# Fitting a helical minibinder to DNA adenine methylase

This site on DNA adenine methylase from Gammaproteobacteria poses a problem of mixed chemistry. Mostly made of loops, it sets aromatic rings, proline and leucine beside arginines and asparagines, so a binder must cover nonpolar surface without stranding polar groups.

Target sequence: MKKNRAFLKWAGGKYPLLDDIKQRLPAGECLVEPFVGAGSVFLNTDYSRYILADINSDLIDLYNIVKLRTDEYVAEARKLFTPENNNPDVYYLFRTEFNQCQDKFRRAVLFLYLNRHGYNGLCRYNLRGQFNVPFGRYKRPYFPEAELYHFAEKRRMRSSIASPMKSVWTRADVNSVVLL

Starting binder: RRPRSADEEDREIIAIVRAALAEPAASREERIEKFEQAIYFLEHYLRDNNSERVRRFLRRVRRRLRRLRQ

A model of the two together, with the target as the first chain:
């Protein structure tokens, strides 16, 4: 079975479970994902509508930026994926910038860098809300350009909403399938 | 979001590393690199999260790496 890859690395994601999940998913017009994670189920199902949510607001902001500002995002994110930036000194500088930055677009650019250069795609925050994943020591972090464009295209070709977890329940209707 | 207990976090971290180390590797050298990456991560985790459970796991991962290098 051909499977579409997410642009994020996501530890504990649903990609290994796709066959089981797809067998259990009923027909419906809208798939609601309260914990979208990397979006593997979104990318590998064929519902007419999607409501994508997560507790992680950085993830939701990223997904909306990739949908709405695709070319600009890809151009800016690519600039960080150089051999010169693949070292702990730069990693921890960019992690510090991410934790101090309030501009959502810049945070989204740094999020992908941290995802691909940090250990195993972990996304963890301390109690003060600071991203705290250490440098992963990969030889050649992959810039997922094709996966970014594929994600953005599917977001646009389907009626899809990426929203805070809190609002997910007010948007679901009788024709919605909820994947927990 | 409600904080996890220290023990719940430690078990989750171990599970994540164990799954990463279980993924197929294309070569012995690639497997060694995965173990080195895991050790670096666990060492950094332990700087902020004093855990005997994670320390025991790190010791096991280090033993496995020594065997891979032989």
């Amino acid at each position: 079975m051909k499977k579409n890859r997410a642009f994020l690395k996501w530890a504990g994601g649903k990609y290994p479970l796709l066959d089981d999940i797809k067998q259990r998913l009923p027909a419906g017009e809208c798939l609601v994902e309260p914990f979208v994670g990397a979006g593997s189920v979104f990318l590998n199902t064929d519902y007419s509508r999607y409501i994508l949510a997560d507790i992680n607001s950085d993830l939701i902001d990223l997904y909306n930026i990739v949908k709405l500002r695709t070319d600009e995002y890809v151009a800016e994110a690519r600039k960080l994926f150089t051999p010169e930036n693949n070292n702990p000194d730069v990693y921890y500088l960019f992690r510090t910038e991410f934790n101090q930055c309030q501009d959502k677009f810049r945070r989204a650019v740094l999020f992908l860098y941290l995802n691909r250069h940090g250990y195993n795609g972990l996304c963890r925050y301390n109690l003060r809300g600071q991203f705290n994943v250490p440098f992963g020591r990969y030889k050649r972090p992959y810039f997922p350009e094709a996966e970014l464009y594929h994600f953005a295209e599917k977001r646009r070709m389907r009626s899809s909403i990426a929203s805070p977890m809190k609002s997910v329940w007010t948007r679901a209707d009788v024709n919605s399938v909820v994947l927990l | 979001r409600r904080p996890r207990s220290a023990d719940e976090e430690d078990r989750e971290i171990i599970a994540i590393v164990r799954a990463a180390l279980a993924e197929p590797a294309a070569s012995r050298e690639e497997r060694i690199e995965k173990f080195e990456q895991a050790i670096y991560f666990l060492e950094h985790y332990l700087r902020d999260n004093n855990s005997e459970r994670v320390r025991r796991f790190l010791r096991r991962v280090r033993r496995r790496l020594r065997r891979l290098r032989q």

The 70-residue binder initially presents two helices to the target. All structures and outcomes here are computed, not measured. Each mutant is built on and compared with the reference, the best design so far.

## 1. E9R, A38Y, Y40W

Should E9R, A38Y and Y40W be adopted, the target is predicted to be held far more weakly. In the reference, binder Glu9 forms a salt bridge with target Arg124, Ala38 grazes target Tyr119, and Tyr40 hydrogen-bonds to target Tyr92 while lying against Phe135 and Arg137. The mutant cannot be placed reliably. Charge repulsion and crowding are both plausible, but no replacement is isolated.

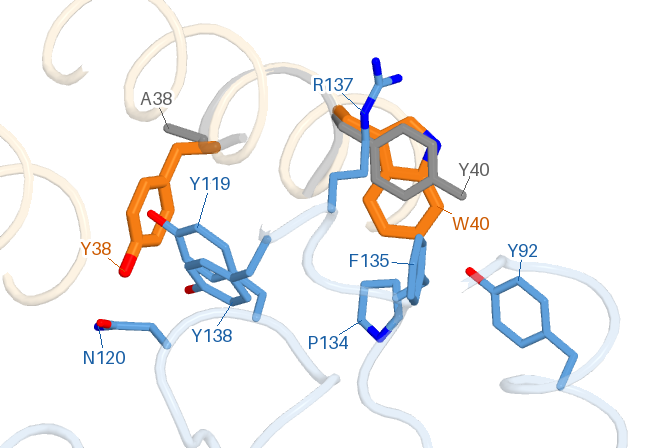
Y40W and A38Y laid onto the earlier pose near target Tyr92, Tyr119, Phe135 and Arg137, with old side chains gray, new ones orange and target residues blue. Only one of the repeated predictions is pictured each time, with dashes for its possible hydrogen bonds; a bond that most other predictions lack is treated as absent in the text.

## 2. A6E

Per the model, A6E probably leaves recognition of the target intact. Neither alanine nor glutamate finds a lasting partner from this binder loop position, which may explain the indifference. The reference stays.

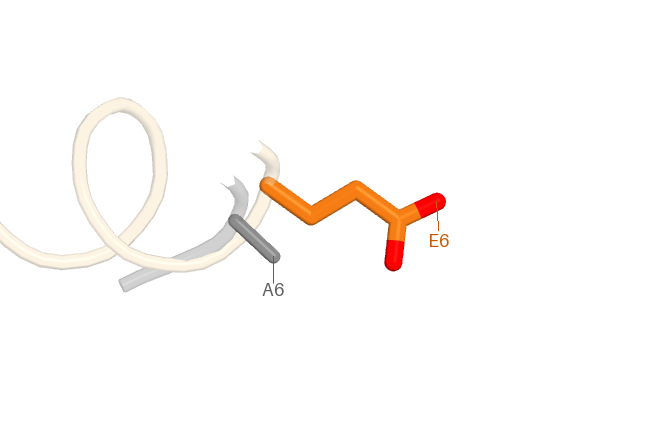
A6E, with no target residue close enough to draw.

## 3. R1K, E9D, A20E

When R1K, E9D and A20E are applied, contact with the target should weaken. Binder Arg1 originally touches target Ile55, Glu9 pairs with target Arg124, and Ala20 brushes target Tyr119 and Asn120. No dependable pose emerges. Aspartate may be too short for the salt bridge, or glutamate awkward at position 20.

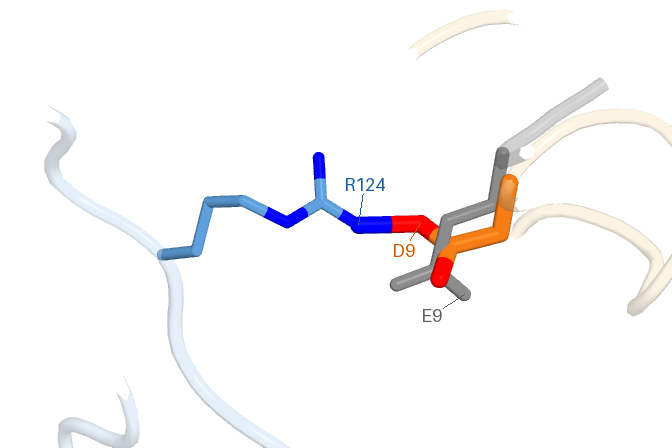
E9D beside target Arg124.

## 4. A20G

Should A20G be made, recognition of the target is expected to deteriorate. Binder Ala20, in helix 1, only skims target Tyr119 and Asn120, yet removing its methyl leaves the pose uncertain. Glycine's lower helix propensity could contribute in this setting.

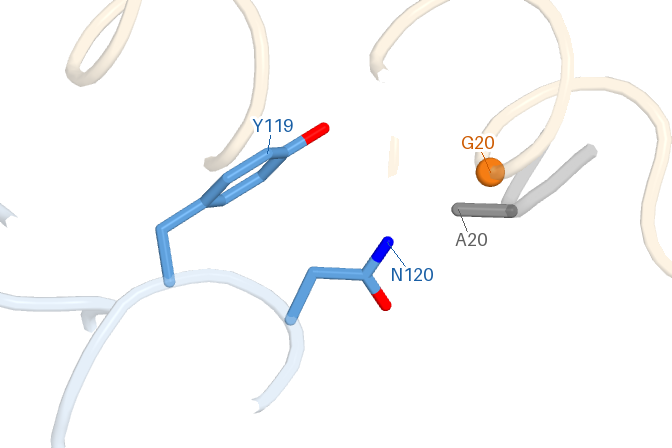
A20G near target Tyr119 and Asn120.

## 5. A38Q, Y40F, F41Y

In comparison to the reference, the binder carrying A38Q, Y40F and F41Y shows a large predicted loss of affinity. Helix 2 loses the hydroxyl that bonds to target Tyr92, gains one where Phe41 meets target Tyr119, Leu122 and Pro134, and grows bulkier at position 38. Without a trustworthy pose, these possible costs cannot be separated.

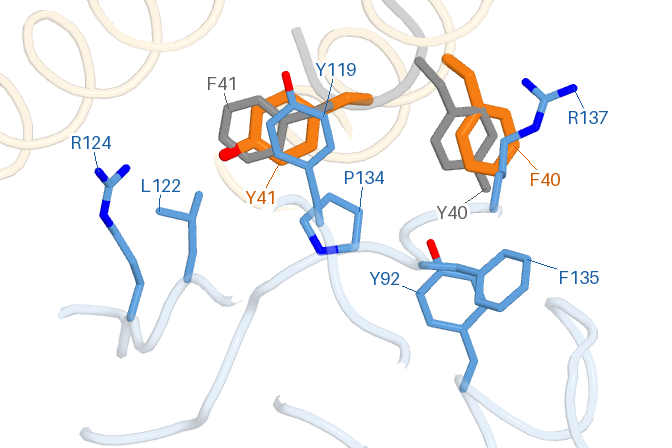
F41Y and Y40F among target Tyr92, Tyr119, Leu122, Pro134 and Phe135.

## 6. H44Y

If you make H44Y in this binder, predicted binding stays about the same. Binder His44, on helix 2, touches target Pro134. Tyrosine keeps that contact, reaches target Tyr92 and hydrogen-bonds to target Arg95. Meanwhile binder Ile13 loses target Arg124, possibly offsetting the additions. The replacement is not retained.

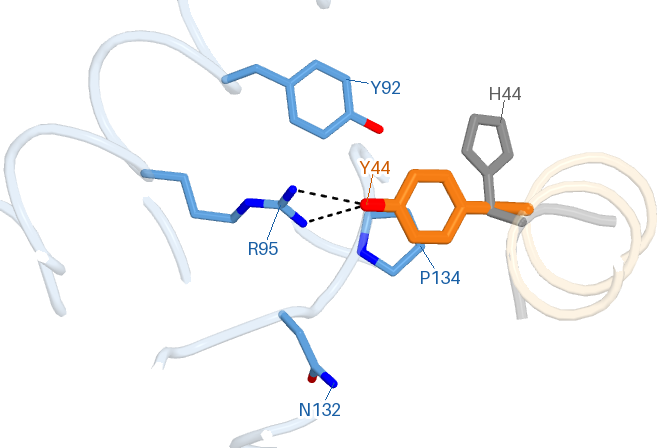
H44Y near target Tyr92, Arg95 and Pro134.

## 7. R1Y, Q37E, A38R

Should R1Y, Q37E and A38R be adopted, the modelled hold on the target becomes far weaker. Binder Gln37 nestles against target Tyr119, Arg137 and Tyr138 and hydrogen-bonds to the Arg137 backbone. Glutamate lacks its amide donor, while arginine may crowd position 38 beside target Tyr119. These are guesses, since the pose is unresolved and position 1 also changes.

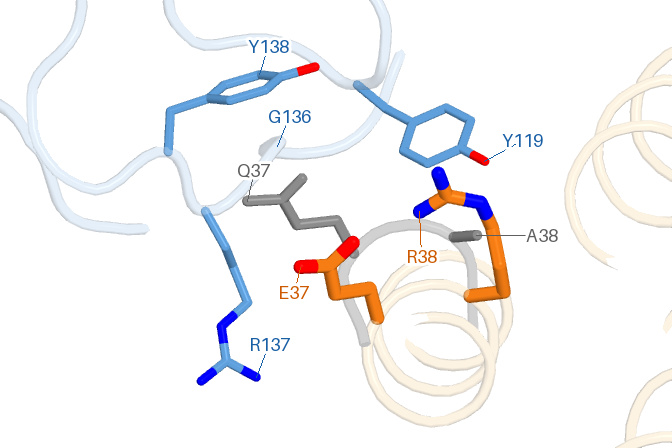
Q37E and A38R near target Tyr119, Gly136, Arg137 and Tyr138.

## 8. K34I

Per the model, K34I probably impairs recognition of the target. Binder Lys34 has no consistent target partner, and the mutant has no credible placement, so contacts do not explain the loss. A β-branched residue may suit helix 2 less well.

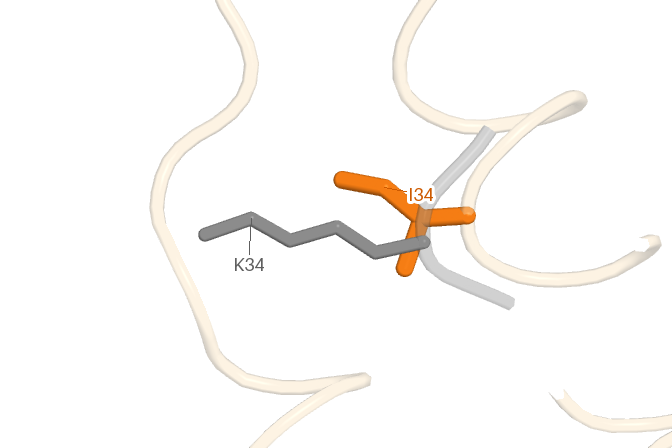
K34I, with no target residue within drawing range.

## 9. A20G, E30D, F41A

When A20G, E30D and F41A are applied, predicted contact with the target strengthens, and this mutant becomes the reference. The pose shifts. Binder Ala41 keeps only target Pro134 of the phenylalanine's three partners, Gly20 makes a backbone hydrogen bond to target Asn120, and position 30 remains unengaged.

Binder Ile13 moves from target Arg124 to Pro134, Ile16 trades target Leu122 for Tyr119 and Arg124, and Glu9 loses its salt bridge. Removing the ring may let the helices settle differently. A20G alone was unfavorable, so context matters, but no single replacement can take the credit.

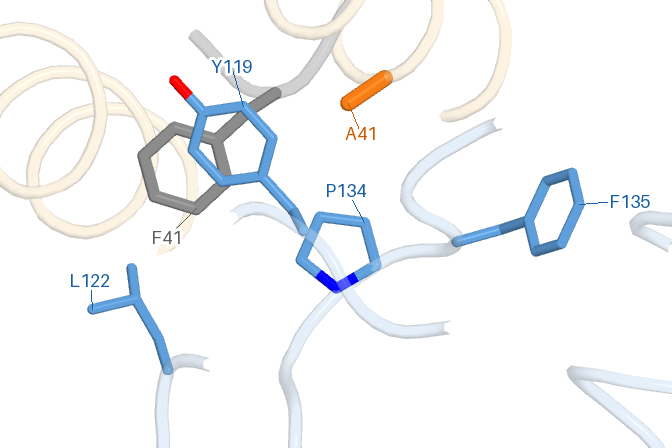
F41A near target Tyr119, Leu122, Pro134 and Phe135.

## 10. E23M

Should E23M be made, recognition of the target is predicted to improve. In the binder loop following helix 1, Glu23 touches target Ala11, whereas methionine rests against target Asn120. A flexible, uncharged chain may be easier to bury here, even though binder Gly20 loses its hydrogen bond. Met23 joins the reference.

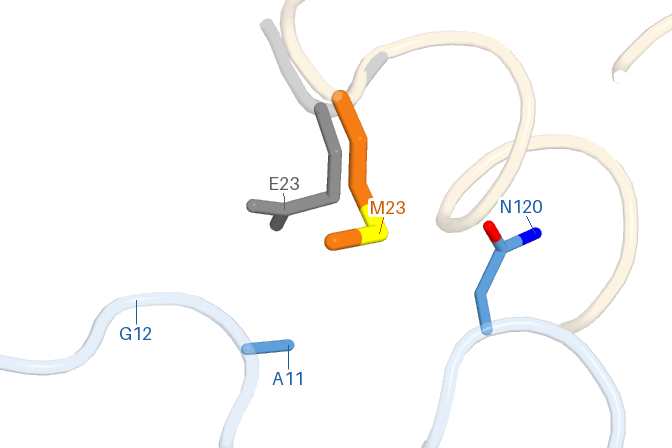
E23M near target Ala11, Gly12 and Asn120.

## 11. S5D

In comparison to the reference, the binder carrying S5D shows essentially no change in computed affinity. Binder Ser5 just reaches target Arg128, and aspartate turns this into a salt bridge. A pair formed from a loop may barely repay its cost in lost hydration and mobility. Ser5 stays.

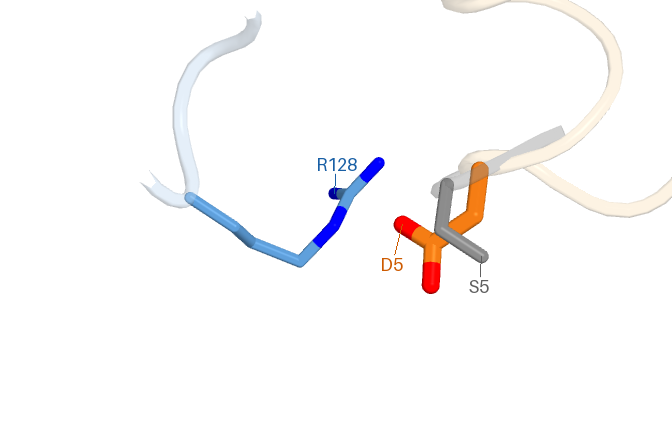
S5D beside target Arg128.

## 12. I16A

If you make I16A in this binder, predicted binding goes down sharply. Binder Ile16 reaches from helix 1 to target Tyr119, Arg124, Asn132 and Pro134. With alanine, the model finds no convincing pose, suggesting that this reference depends on the isoleucine's nonpolar bulk.

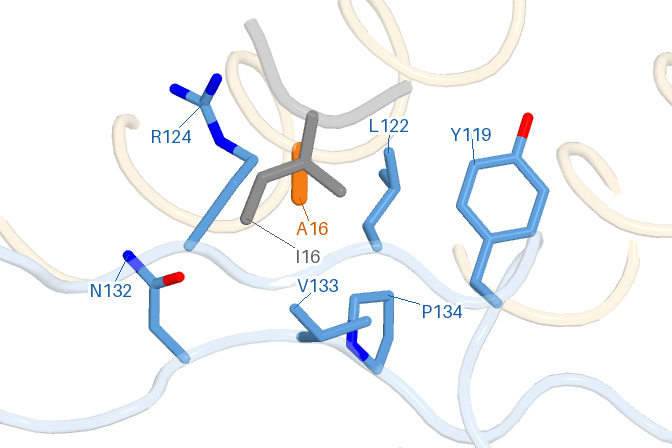
I16A among target Tyr119, Arg124, Asn132 and Pro134.

## 13. H44E

Should H44E be adopted, the target is expected to be held much more weakly. Binder His44 now leans on target Tyr92, and the glutamate mutant cannot be positioned with confidence. The replacement removes a ring and may bring negative charge too near target Asp89.

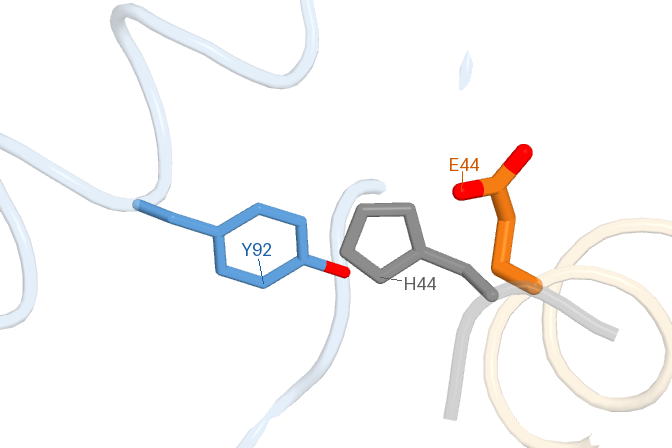
H44E beside target Tyr92.

## 14. K34M, Y40F, H44R

Per the model, K34M, Y40F and H44R together probably impair recognition severely. Binder Lys34 by now hydrogen-bonds to target Asn120, a link methionine loses. Phe40 keeps target Arg137 and adds Phe135, while Arg44 keeps target Tyr92, adds Pro88 and forms a salt bridge with Asp89. The lost lysine bond is one suspect; added contacts clearly do not guarantee a better prediction.

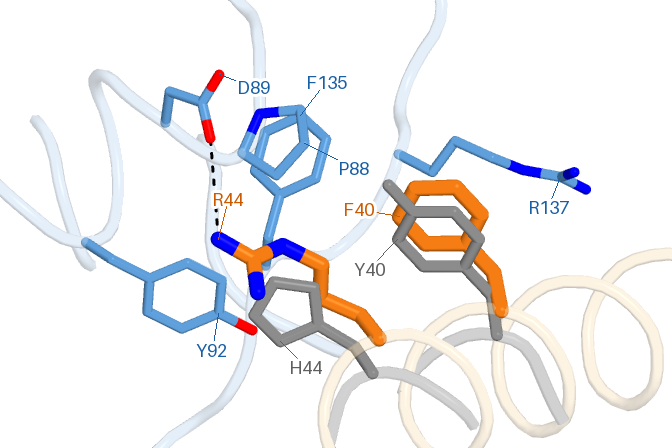
Y40F and H44R near target Pro88, Asp89, Tyr92, Phe135 and Arg137.

## 15. A6T, I16A, H44Y

When A6T, I16A and H44Y are applied, contact with the target should strengthen, and all three enter the reference. Binder Tyr44 keeps target Tyr92, adds Pro88 and hydrogen-bonds to Asp89. Ala16 retains only target Pro134, and position 6 still has no steady partner.

Binder Glu12 exchanges its salt bridge with target Arg124 for a hydrogen bond to Asn126, Ala19 meets target Arg124, and Val17 loses a backbone bond to target Tyr119. I16A alone was very unfavorable and H44Y was neutral in the earlier pose. Perhaps tyrosine now anchors helix 2 well enough for helix 1 to rearrange around alanine, though the contributions are not isolated.

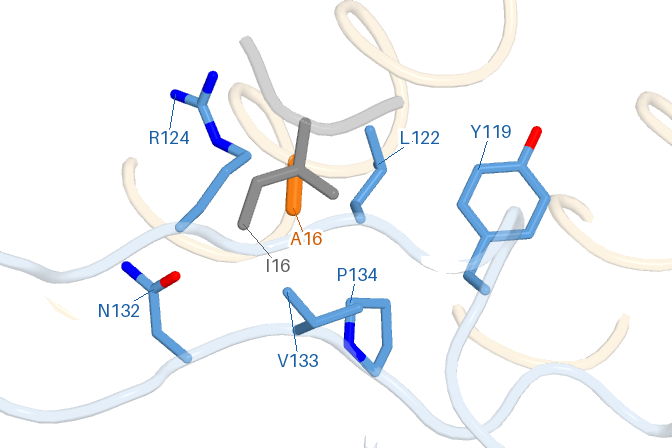
I16A near target Tyr119, Arg124, Asn132 and Pro134.

## 16. G20E, E36A, Y40L

Should G20E, E36A and Y40L be made, modelled recognition of the target deteriorates greatly. In the reference, binder Gly20 again bonds through its backbone to target Asn120, Glu36 grazes target Arg137, and Tyr40 spans target Pro88, Phe135 and Arg137. The mutant's placement is unreliable. Glutamate may obstruct the close approach at position 20, and leucine may cover less surface than tyrosine.

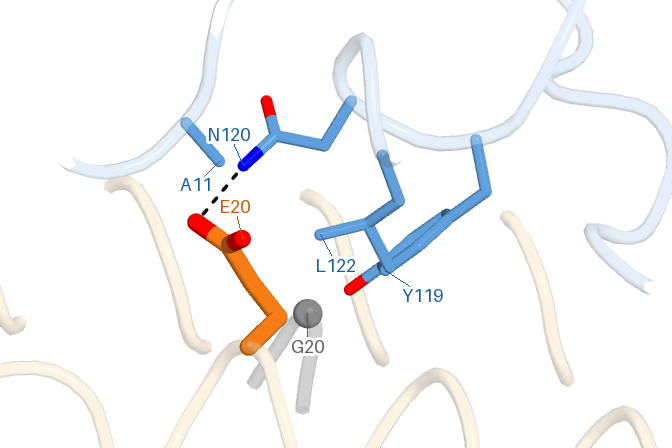
G20E near target Ala11, Tyr119, Asn120 and Leu122.

## 17. K34I

In comparison to the reference, the binder carrying K34I shows a large loss of predicted affinity. Isoleucine preserves the backbone hydrogen bond to target Tyr119 and touches both Tyr119 and Asn120, but loses lysine's hydrogen bond to Asn120. Binder Ile13 also parts from target Pro134. The missing bond probably matters, although K34I was unfavorable before that bond existed, so helix geometry may contribute too.

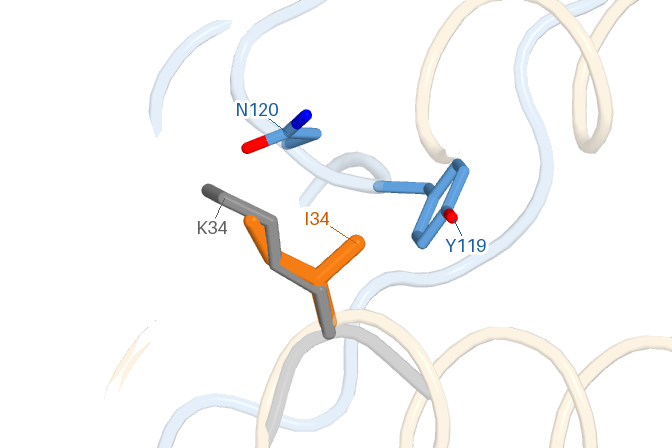
K34I beside target Tyr119 and Asn120.

## 18. A19Q

If you make A19Q in this binder, predicted binding goes up. Binder Ala19, on helix 1, touches target Leu122 and Arg124. Glutamine keeps the leucine contact and hydrogen-bonds to the arginine, plausibly suiting both through its methylenes and amide. Binder Glu12 gains contact with target Asn132, while Gly20 loses its bond to target Asn120. Gln19 is carried forward.

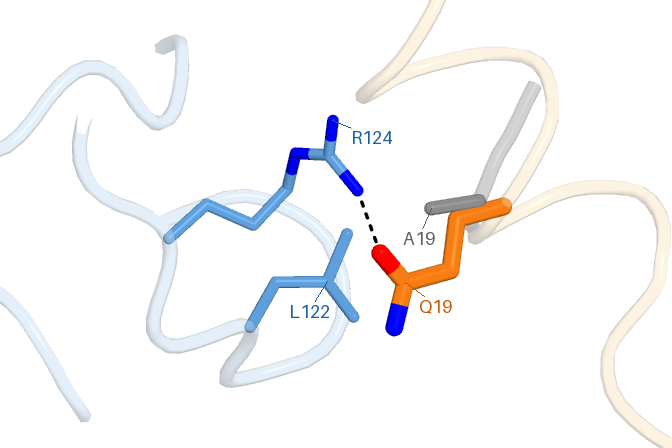
A19Q beside target Leu122 and Arg124.

## What this target wants from a binder

Mutant 18 is the best design overall, with a confidently modelled interface and far better predicted binding than the start. It carries A6T, I16A, A19Q, A20G, E23M, E30D, F41A and H44Y.

Final binder: RRPRSTDEEDREIIAAVRQGLAMPAASREDRIEKFEQAIYALEYYLRDNNSERVRRFLRRVRRRLRRLRQ

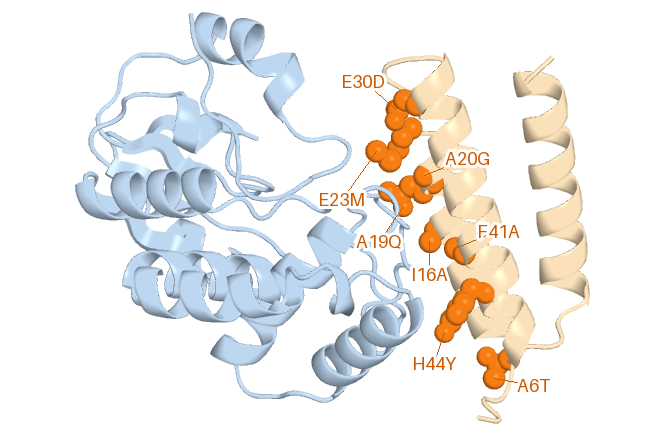
The final complex, with the target pale blue, the binder pale orange and side chains that differ from the start as orange spheres.

On binder helix 2, the predictions favor tyrosines at 40 and 44. Tyr40 covers target Pro88, Phe135 and Arg137, while Tyr44 meets target Pro88 and Tyr92 and bonds to Asp89. Polar side chains accompany them: Lys34 bonds to target Asn120, and Gln37 to the backbone of target Gly136. Binder Ala38 fits against target Tyr119. The evidence for positions 37, 38 and 40 is indirect, since they changed only in combinations.

Around target Pro134, the favored arrangement is nonpolar and compact, with binder Ile13, Ala16 and Ala41. Those alanines, like Gly20, earn their places only alongside other replacements. Along the rest of helix 1 and the following loop, the predictions favor a neutral amide at 19 for target Arg124 and methionine at 23 for target Ala11 and Asn120. Binder Glu8 and Glu12 supply polar links to target Arg128 and Asn126.

The predictions argue against isoleucine at 34, glutamate at 44 and shrinking positions 16 or 20 in isolation, and less directly against bulk at 38 or glutamate at 20. Extra acids at binder positions 5 and 6 offer no clear predicted gain.